# Reshaping a minibinder against alkylmercury lyase

A loop cysteine, flanked by an alanine and an arginine, sits within the site explored here on alkylmercury lyase from Actinomycetes. The site consists almost entirely of loops, and the binder facing it was a helical minibinder of 91 residues. All structures were computed, and every verdict on binding is a prediction from a modeled interface, not a measurement.

Target sequence, possibly a single domain: MRIEILTIDGCPNGSAAERAVRHALSELGLETEPAVRVIRTPAEAAATAFAGSPTVLVDGVDAVPGSAPIQDLACRVYRTADGPSGHPSAEMLVPALRAALGS

Starting binder: GKVEEESLKLIEELKKKLKENASSKELNKILSGMELYSAWIEGLEFKDENDLFSLVRRVRRAIFHEKDIKKAEEFLEKVEKKAKEKLKENQ

The predicted pose of the binder on its target:
Amino acid sequence: MRIEILTIDGCPNGSAAERAVRHALSELGLETEPAVRVIRTPAEAAATAFAGSPTVLVDGVDAVPGSAPIQDLACRVYRTADGPSGHPSAEMLVPALRAALGS
Amino acid sequence: GKVEEESLKLIEELKKKLKENASSKELNKILSGMELYSAWIEGLEFKDENDLFSLVRRVRRAIFHEKDIKKAEEFLEKVEKKAKEKLKENQ
Repeated sequence: MRIEILTIDGCPNGSAAERAVRHALSELGLETEPAVRVIRTPAEAAATAFAGSPTVLVDGVDAVPGSAPIQDLACRVYRTADGPSGHPSAEMLVPALRAALGS
Repeated sequence: GKVEEESLKLIEELKKKLKENASSKELNKILSGMELYSAWIEGLEFKDENDLFSLVRRVRRAIFHEKDIKKAEEFLEKVEKKAKEKLKENQ
């Protein structure tokens, strides 16, 4: 299982996304280390499933479906149980992490 | 209400930072906050090019893709006008 956190410079939500990922991993008893990647060009965004910063990928797939990939270097807004947020909640990430376990 | 007031504060900060030729990092931080507050004000169903979120994204595009600060300021005036309207509606 490979976890990537795609960010852009100046988006303040990368650290919060990383904390949410680590919380979800801890809930599942997983020891995986997420990798943070900074997207700097539209071409880099287009080469991934980037859907705004931050995007969390599990094995190259957006962990929080419902947003189309974008090439613009822009921040992403998530619908959480507590309202709009600049990062996913740990709860939103758990289904994708479970699916990646596959077993 | 409170989210509209916070949005108006960020709008004023962005006006100042555009005049100061602030870094991309500083401008993105302000724009990120404006985009988030737009979602709190109008929700996440961005159905109209005149929604707050859509207008803030036009400001972002004018700054970073078009490199046209005058156009960014024009859209920012529209953002401000709409934020003030929403503030009155949500008193």

At the outset, binder helix 2 ran from target D9 and G10, past that cysteine, C75, to P84. The following loop reached target R79, and helix 3 faced target D72 and A74. Each candidate was built on the working design, the best one up to that point.

## S32W + R60V

Binder S32 lay against target P12 and C75, and binder R60 against target A74. The pair appeared detrimental to predicted binding and was dropped. The binder could not be placed reliably, so crowding by the tryptophan is only a guess.

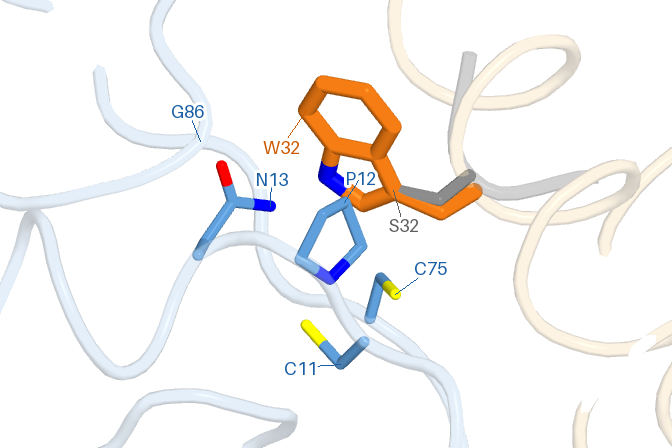
S32W near target P12 and C75, with the old side chain gray, the new one orange and target residues blue. Here and below, any dashes link polar atoms that lie close in one sampled model; the discussion ignores those that don't recur across predictions.

## L44M + R60V

Binder L44, in the loop, touched target R79 and hydrogen-bonded to it through the backbone, while binder R60 met target A74. The computed consequence for complex formation was a gain, and this became the working design.

M44 kept the bond and also reached target V77 and P84, V60 still met A74, and binder H65 picked up target P42. Flexible methionine and compact valine plausibly both suited these nonpolar contacts, but their contributions cannot be separated.

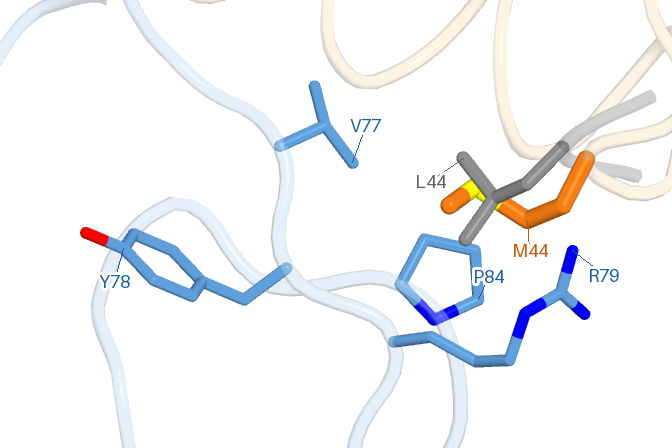
L44M beside target V77, Y78, R79 and P84.

## K29R

Binder K29, on helix 2, only grazed target G10. With arginine there, predicted binding rose, and the change was kept. R29 made the same marginal contact in this comparison, so the contacts do not explain the gain.

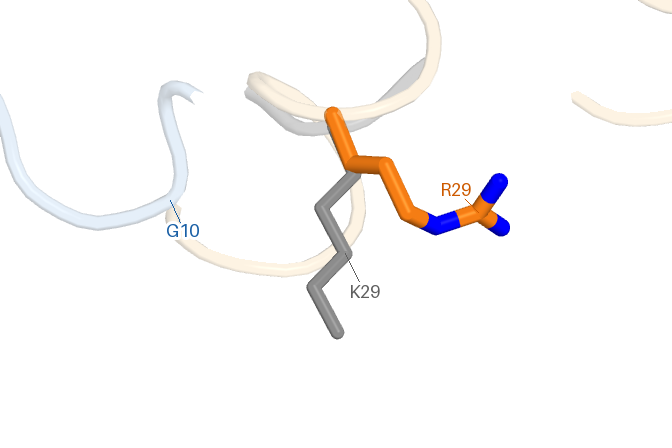
K29R beside target G10.

## M44W

Binder M44 now lay across target V77, Y78, R79 and P84. The predicted affinity with tryptophan trailed far behind that of the working design. W44 held only Y78 and R79, suggesting that a rigid double ring could not follow this surface.

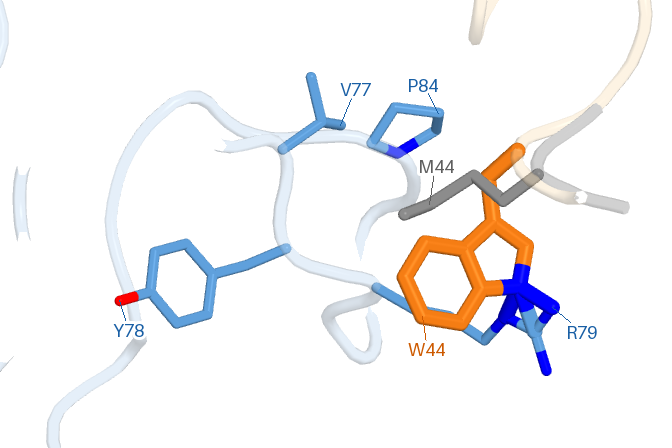
M44W with target V77, Y78, R79 and P84.

## N28H + S32A

Binder N28 touched target I8 and G10 and hydrogen-bonded to the D9 backbone; binder S32 rested on target P12 and C75. When the pair was modeled, the complex was stabilized, and both changes were carried forward.

H28 traded the hydrogen bond for contact with target L73, while A32 kept the serine's partners. Binder R57 gained a salt bridge to target D72, and binder E35 lost its hold on target C75. The histidine may have helped by spanning two target loops, or the alanine by favoring the helix.

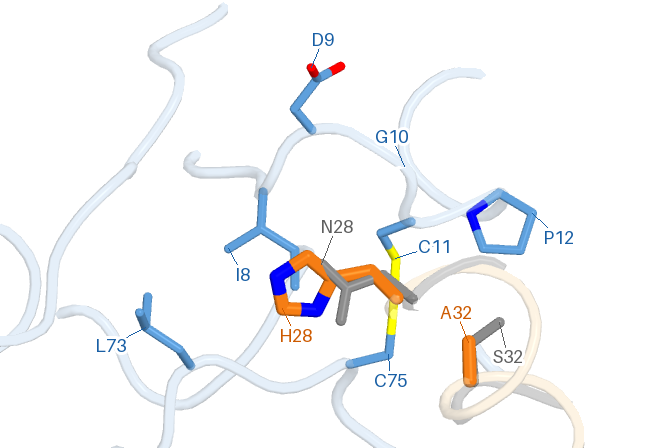
N28H + S32A among target I8, G10, P12, L73 and C75.

## H28N + E45P

Binder H28 spanned target I8, G10 and L73, whereas binder E45 only brushed target R79. Together the changes appeared harmful to predicted binding.

N28 regained the bond to target D9 but lost L73, and binder R57 let go of target A74 and the C75 backbone. P45 stayed peripheral. Either the missing ring or a stiffened loop could have been responsible.

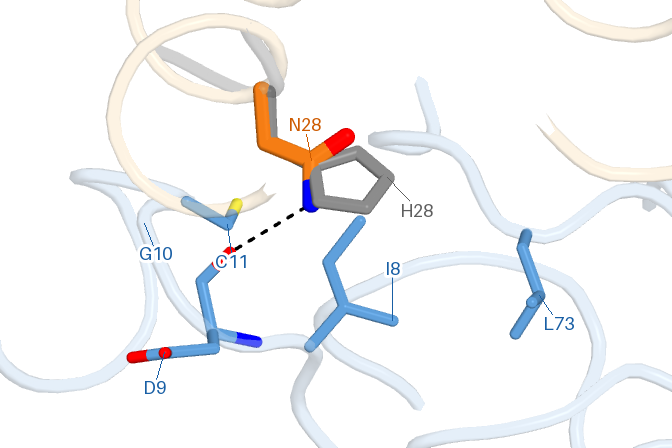
H28N near target I8, D9, G10 and L73.

## K25E

Binder K25 leaned on target D9 and G10. With the charge reversed, predicted binding dropped. E25 kept only G10, and binder R57 lost its salt bridge, although binder E35 reached target C75. Repulsion between the glutamate and target D9 is a likely explanation.

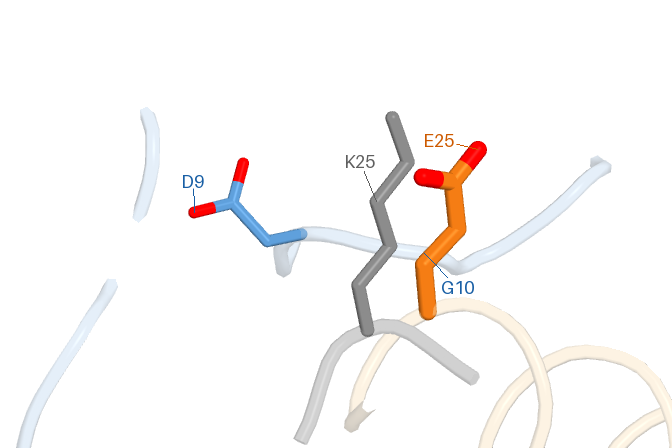
K25E beside target D9 and G10.

## H28N + V60R

This candidate restored two starting residues, where binder H28 touched target I8, G10 and L73 and binder V60 touched target A74. The modeled consequence for the complex was a large loss.

N28 met target G10 and bonded to the D9 backbone, and R60 still reached A74. Binder K25 lost target D9, while binder R57 and R61 each lost an interaction with target D72. The steeper fall than with H28N + E45P hints that valine was preferable at 60, without isolating it.

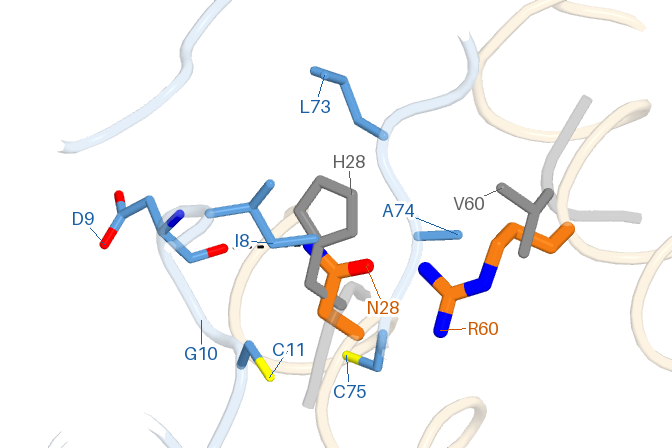
H28N + V60R with target D9, G10, L73 and A74.

## M44W + H65M

Binder M44 covered target V77 through R79 and P84; binder H65 touched target P42 and D72 and hydrogen-bonded to the L73 backbone. The expected affinity fell short of the working design's.

W44 lost P84 and the backbone bond to R79. M65 kept its neighbors but lacked the L73 bond, which its side chain cannot donate. Binder contacts with target D9 and D72 also thinned elsewhere. Why this pair cost less than M44W had alone, in an earlier background, is unclear.

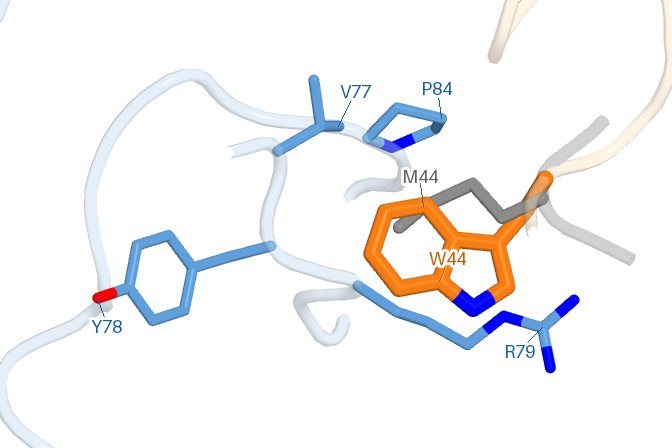
M44W against target V77, Y78, R79 and P84.

## M44I + F53I

Binder M44 held its patch around target R79, while binder F53 merely skimmed target V77. In the model, the stability of the complex was essentially unaffected, and the working design was retained.

I44 kept target V77 through R79 but lost P84 and the backbone bond. I53 had no lasting contact, and binder F46 reached target I70. Unless that new contact compensated, a nonaromatic hydrophobic residue at 44 may have mattered more than the interactions lost.

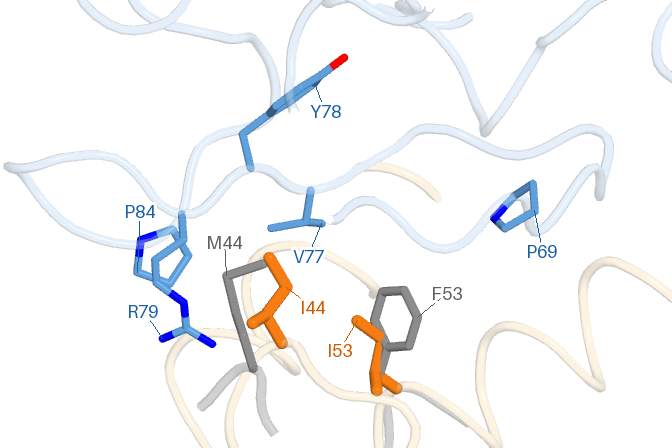
M44I + F53I near target P69, V77, R79 and P84.

## R57Y + V60W

Binder R57 lay along target I70 and A74, formed a salt bridge with D72 and hydrogen-bonded to the C75 backbone. Binder V60 shared A74. The two aromatics appeared severely detrimental to predicted binding. No dependable arrangement of the complex emerged; lost charge and added bulk are both plausible causes.

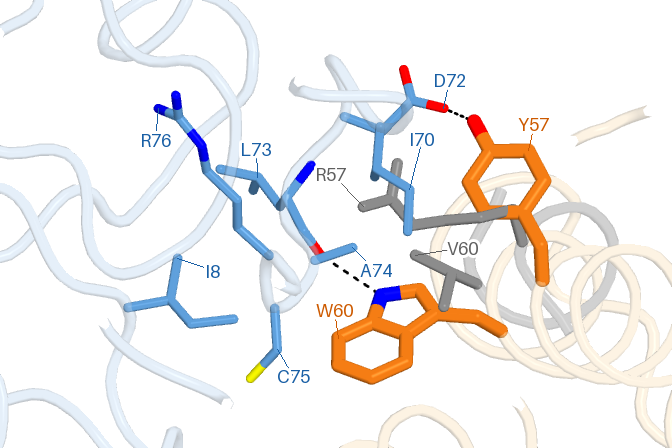
R57Y + V60W with target I70, D72, A74 and C75.

## W40L + M44Y

Binder W40 covered target G83 and P84 and hydrogen-bonded to the P84 backbone, next to the patch held by binder M44. Given both changes, predicted binding dropped sharply.

L40 kept only a nonpolar contact with target P84, and Y44 only V77 and R79. Binder K25 left target D9, and binder R57 lost its salt bridge. Leucine lacks the indole's hydrogen-bond donor, and tyrosine may have fitted at 44 as poorly as tryptophan had.

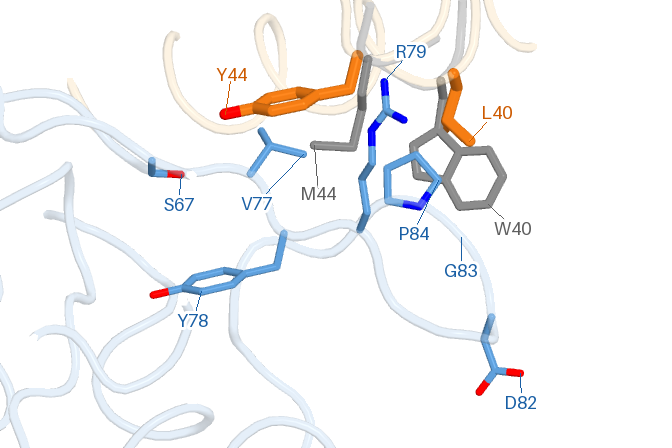
W40L + M44Y around target V77, R79, G83 and P84.

## R57K

This change preserved the charge of binder R57, which engaged target I70, D72, A74 and C75. The computed affinity was far below that of the working design.

K57 retained only the bond to the C75 backbone, and binder R61 no longer lay against target D72. Charge alone seemed insufficient: arginine's broad guanidinium group can probably serve a carboxylate and a backbone carbonyl together where lysine's amine could not.

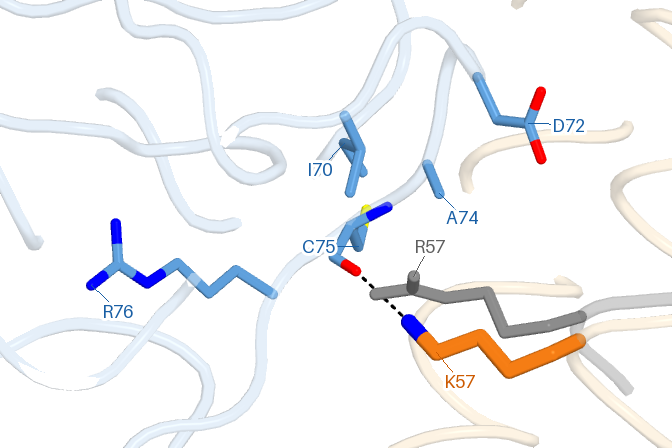
R57K beside target I70, D72, A74 and C75.

## H28W + E35I

Binder H28 sat among target I8, G10 and L73, and binder E35 hovered at the edge of target A74 through V77. Modeling the pair strongly destabilized the complex.

W28 kept target I8 and L73 but exchanged G10 for A74 and C75, and I35 also met C75. Binder R57 and V60 both lost A74, and R57 lost its C75 bond. The new side chains may have displaced helix 3 from its footing.

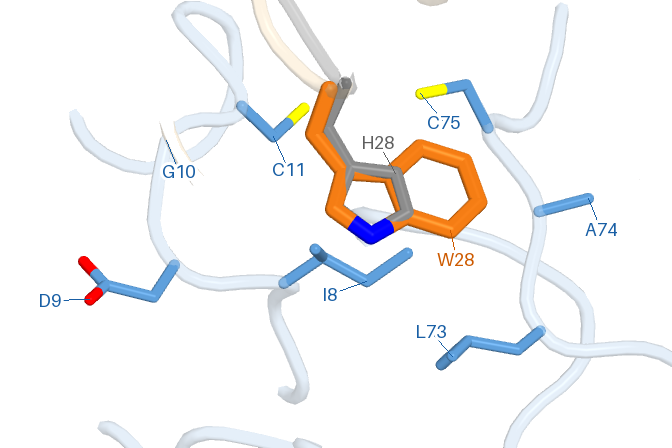
H28W among target I8, G10, L73, A74 and C75.

## H65Q + I69K

Binder H65 engaged target P42, D72 and the L73 backbone; binder I69, on helix 4, had no persistent target partner. The combination appeared unfavorable for predicted binding.

Q65 kept only P42, K69 stayed off the interface, and binder R57 lost its salt bridge. Glutamine seemed a poor substitute for the ring, though an indirect effect of K69 remains possible.

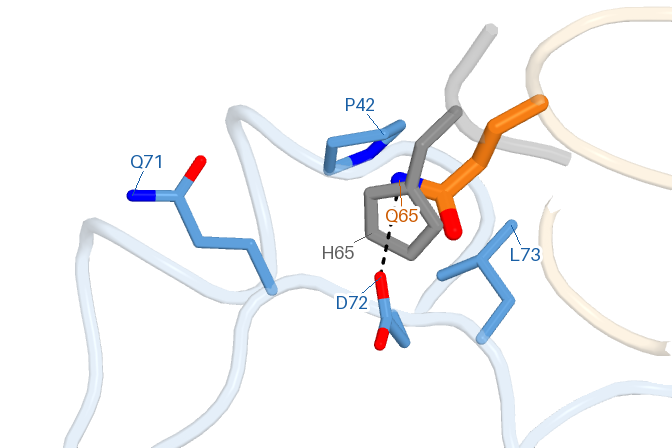
H65Q near target P42, D72 and L73.

## H28G + R57Y

Binder H28 linked target I8 and G10 to L73, and binder R57 held target I70, D72, A74 and C75. The predicted result for complex formation was a heavy loss.

G28 scarcely reached G10. Y57 touched I70 and hydrogen-bonded to D72 but abandoned A74 and C75, and binder M44 left target P84. A new salt bridge from binder E45 to target R79, and contact between binder E35 and target C75, apparently could not compensate.

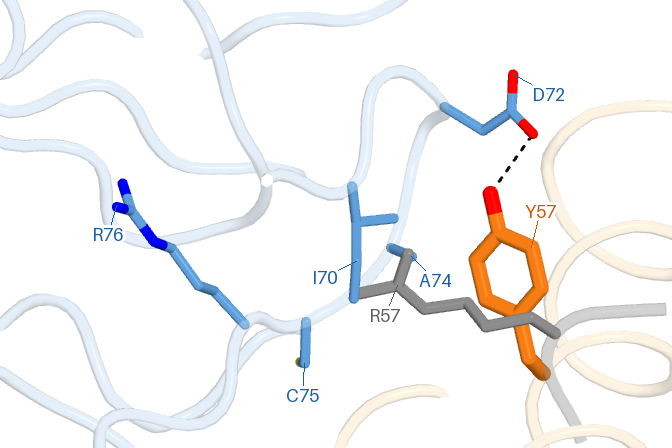
R57Y with target I70, D72, A74 and C75.

## K25R + F46D

Binder K25 rested on target D9 and G10, while binder F46, in the loop, had no regular target contact. With both replaced, modeled binding declined.

R25 kept G10 and gained a salt bridge to D9, but binder M44 lost target P84, and binder R57 and H65 lost their links to target D72. Arginine may have shifted the binder, or aspartate may have unsettled its loop.

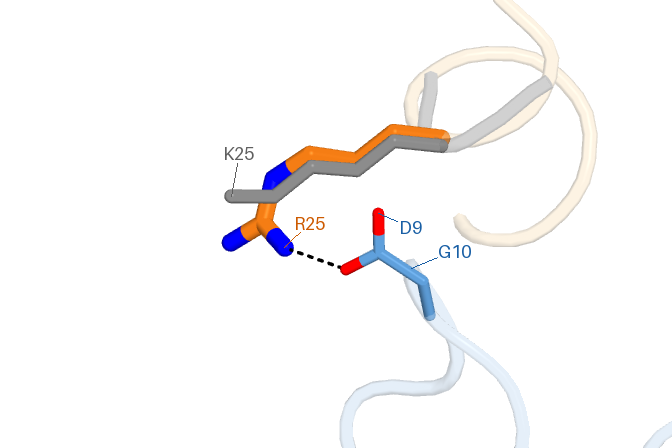
K25R beside target D9 and G10.

## F64G

Binder F64, on helix 3, lay against target L73. The affinity predicted with glycine trailed the working design's by a wide margin.

G64 made no stable contact, binder H65 lost target D72 and L73, and binder R57 lost its salt bridge, although binder E45 paired with target R79. Removing the ring probably cost hydrophobic contact, and glycine may also have loosened the helix.

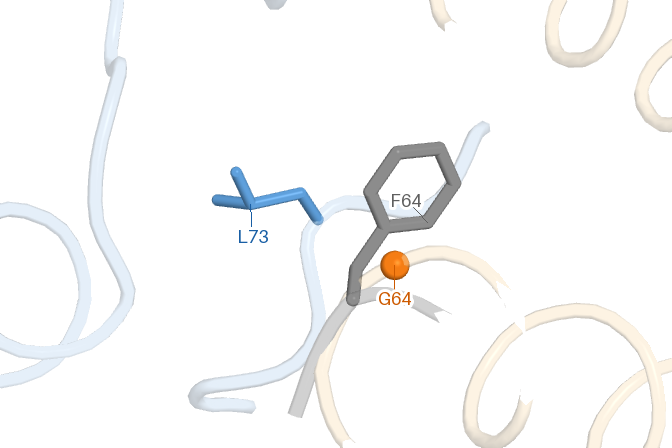
F64G beside target L73.

## F46R + R57F

Binder F46 was not consistently at the interface, whereas binder R57 gripped target I70, D72, A74 and C75. When these changes were modeled, the complex was greatly destabilized.

F57 touched D72 and A74 without either polar bond, and R46 found no steady partner. Binder E35 gained target C75, but binder K25 lost target D9 and binder H65 lost target D72 and L73. The result fits a need for arginine at 57, though F46R may have contributed.

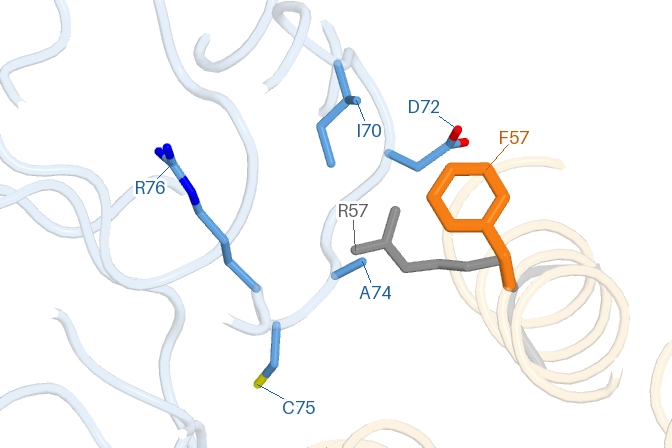
R57F near target I70, D72, A74 and C75.

## The resulting design and what the target favors

The best design carried N28H + K29R + S32A + L44M + R60V. It was predicted to bind far better than the starting binder, and its interface was modeled with confidence.

Final binder: GKVEEESLKLIEELKKKLKENASSKELHRILAGMELYSAWIEGMEFKDENDLFSLVRRVVRAIFHEKDIKKAEEFLEKVEKKAKEKLKENQ

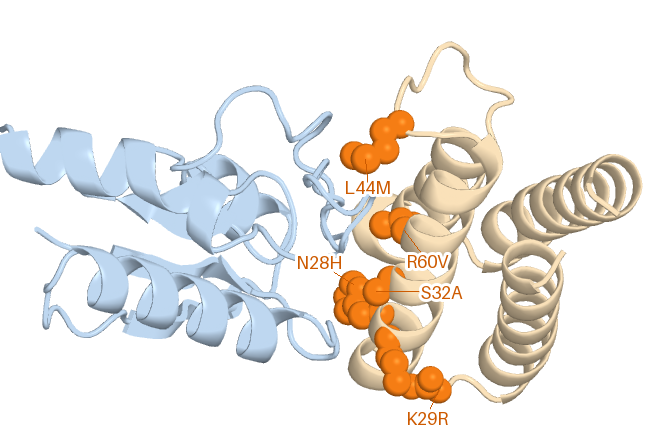
The whole final complex, with the target pale blue, the binder pale orange and side chains that differ from the start as orange spheres.

The predictions favored a binder whose helix 3 engaged the target loop from I70 to C75. Arginine at binder position 57 was the clearest preference, since even lysine cost a great deal. Binder F64 covered target L73, supported by a compact valine at 60 and a hydrogen-bonding histidine at 65, though those two were changed only in pairs. Binder R61, never varied, also paired with target D72.

On binder helix 2, the models favored lysine over glutamate at 25, a modest histidine ring at 28 and a small residue at 32. Arginine was preferred at 29 for unclear reasons, as its final hydrogen bond to target G10 used only backbone atoms. Around target P84, binder L36, A39 and W40 supplied nonpolar surface, with W40 adding a hydrogen bond. Loop position 44 suited methionine, and perhaps isoleucine equally.

The predictions argued against aromatics at binder positions 44 and 57, an acid at 25 and glycine at 64, and, on paired evidence only, against tryptophan at 28, 32 or 60. New contacts did not pay off in the models when they came at the expense of the hold on target D72 through C75.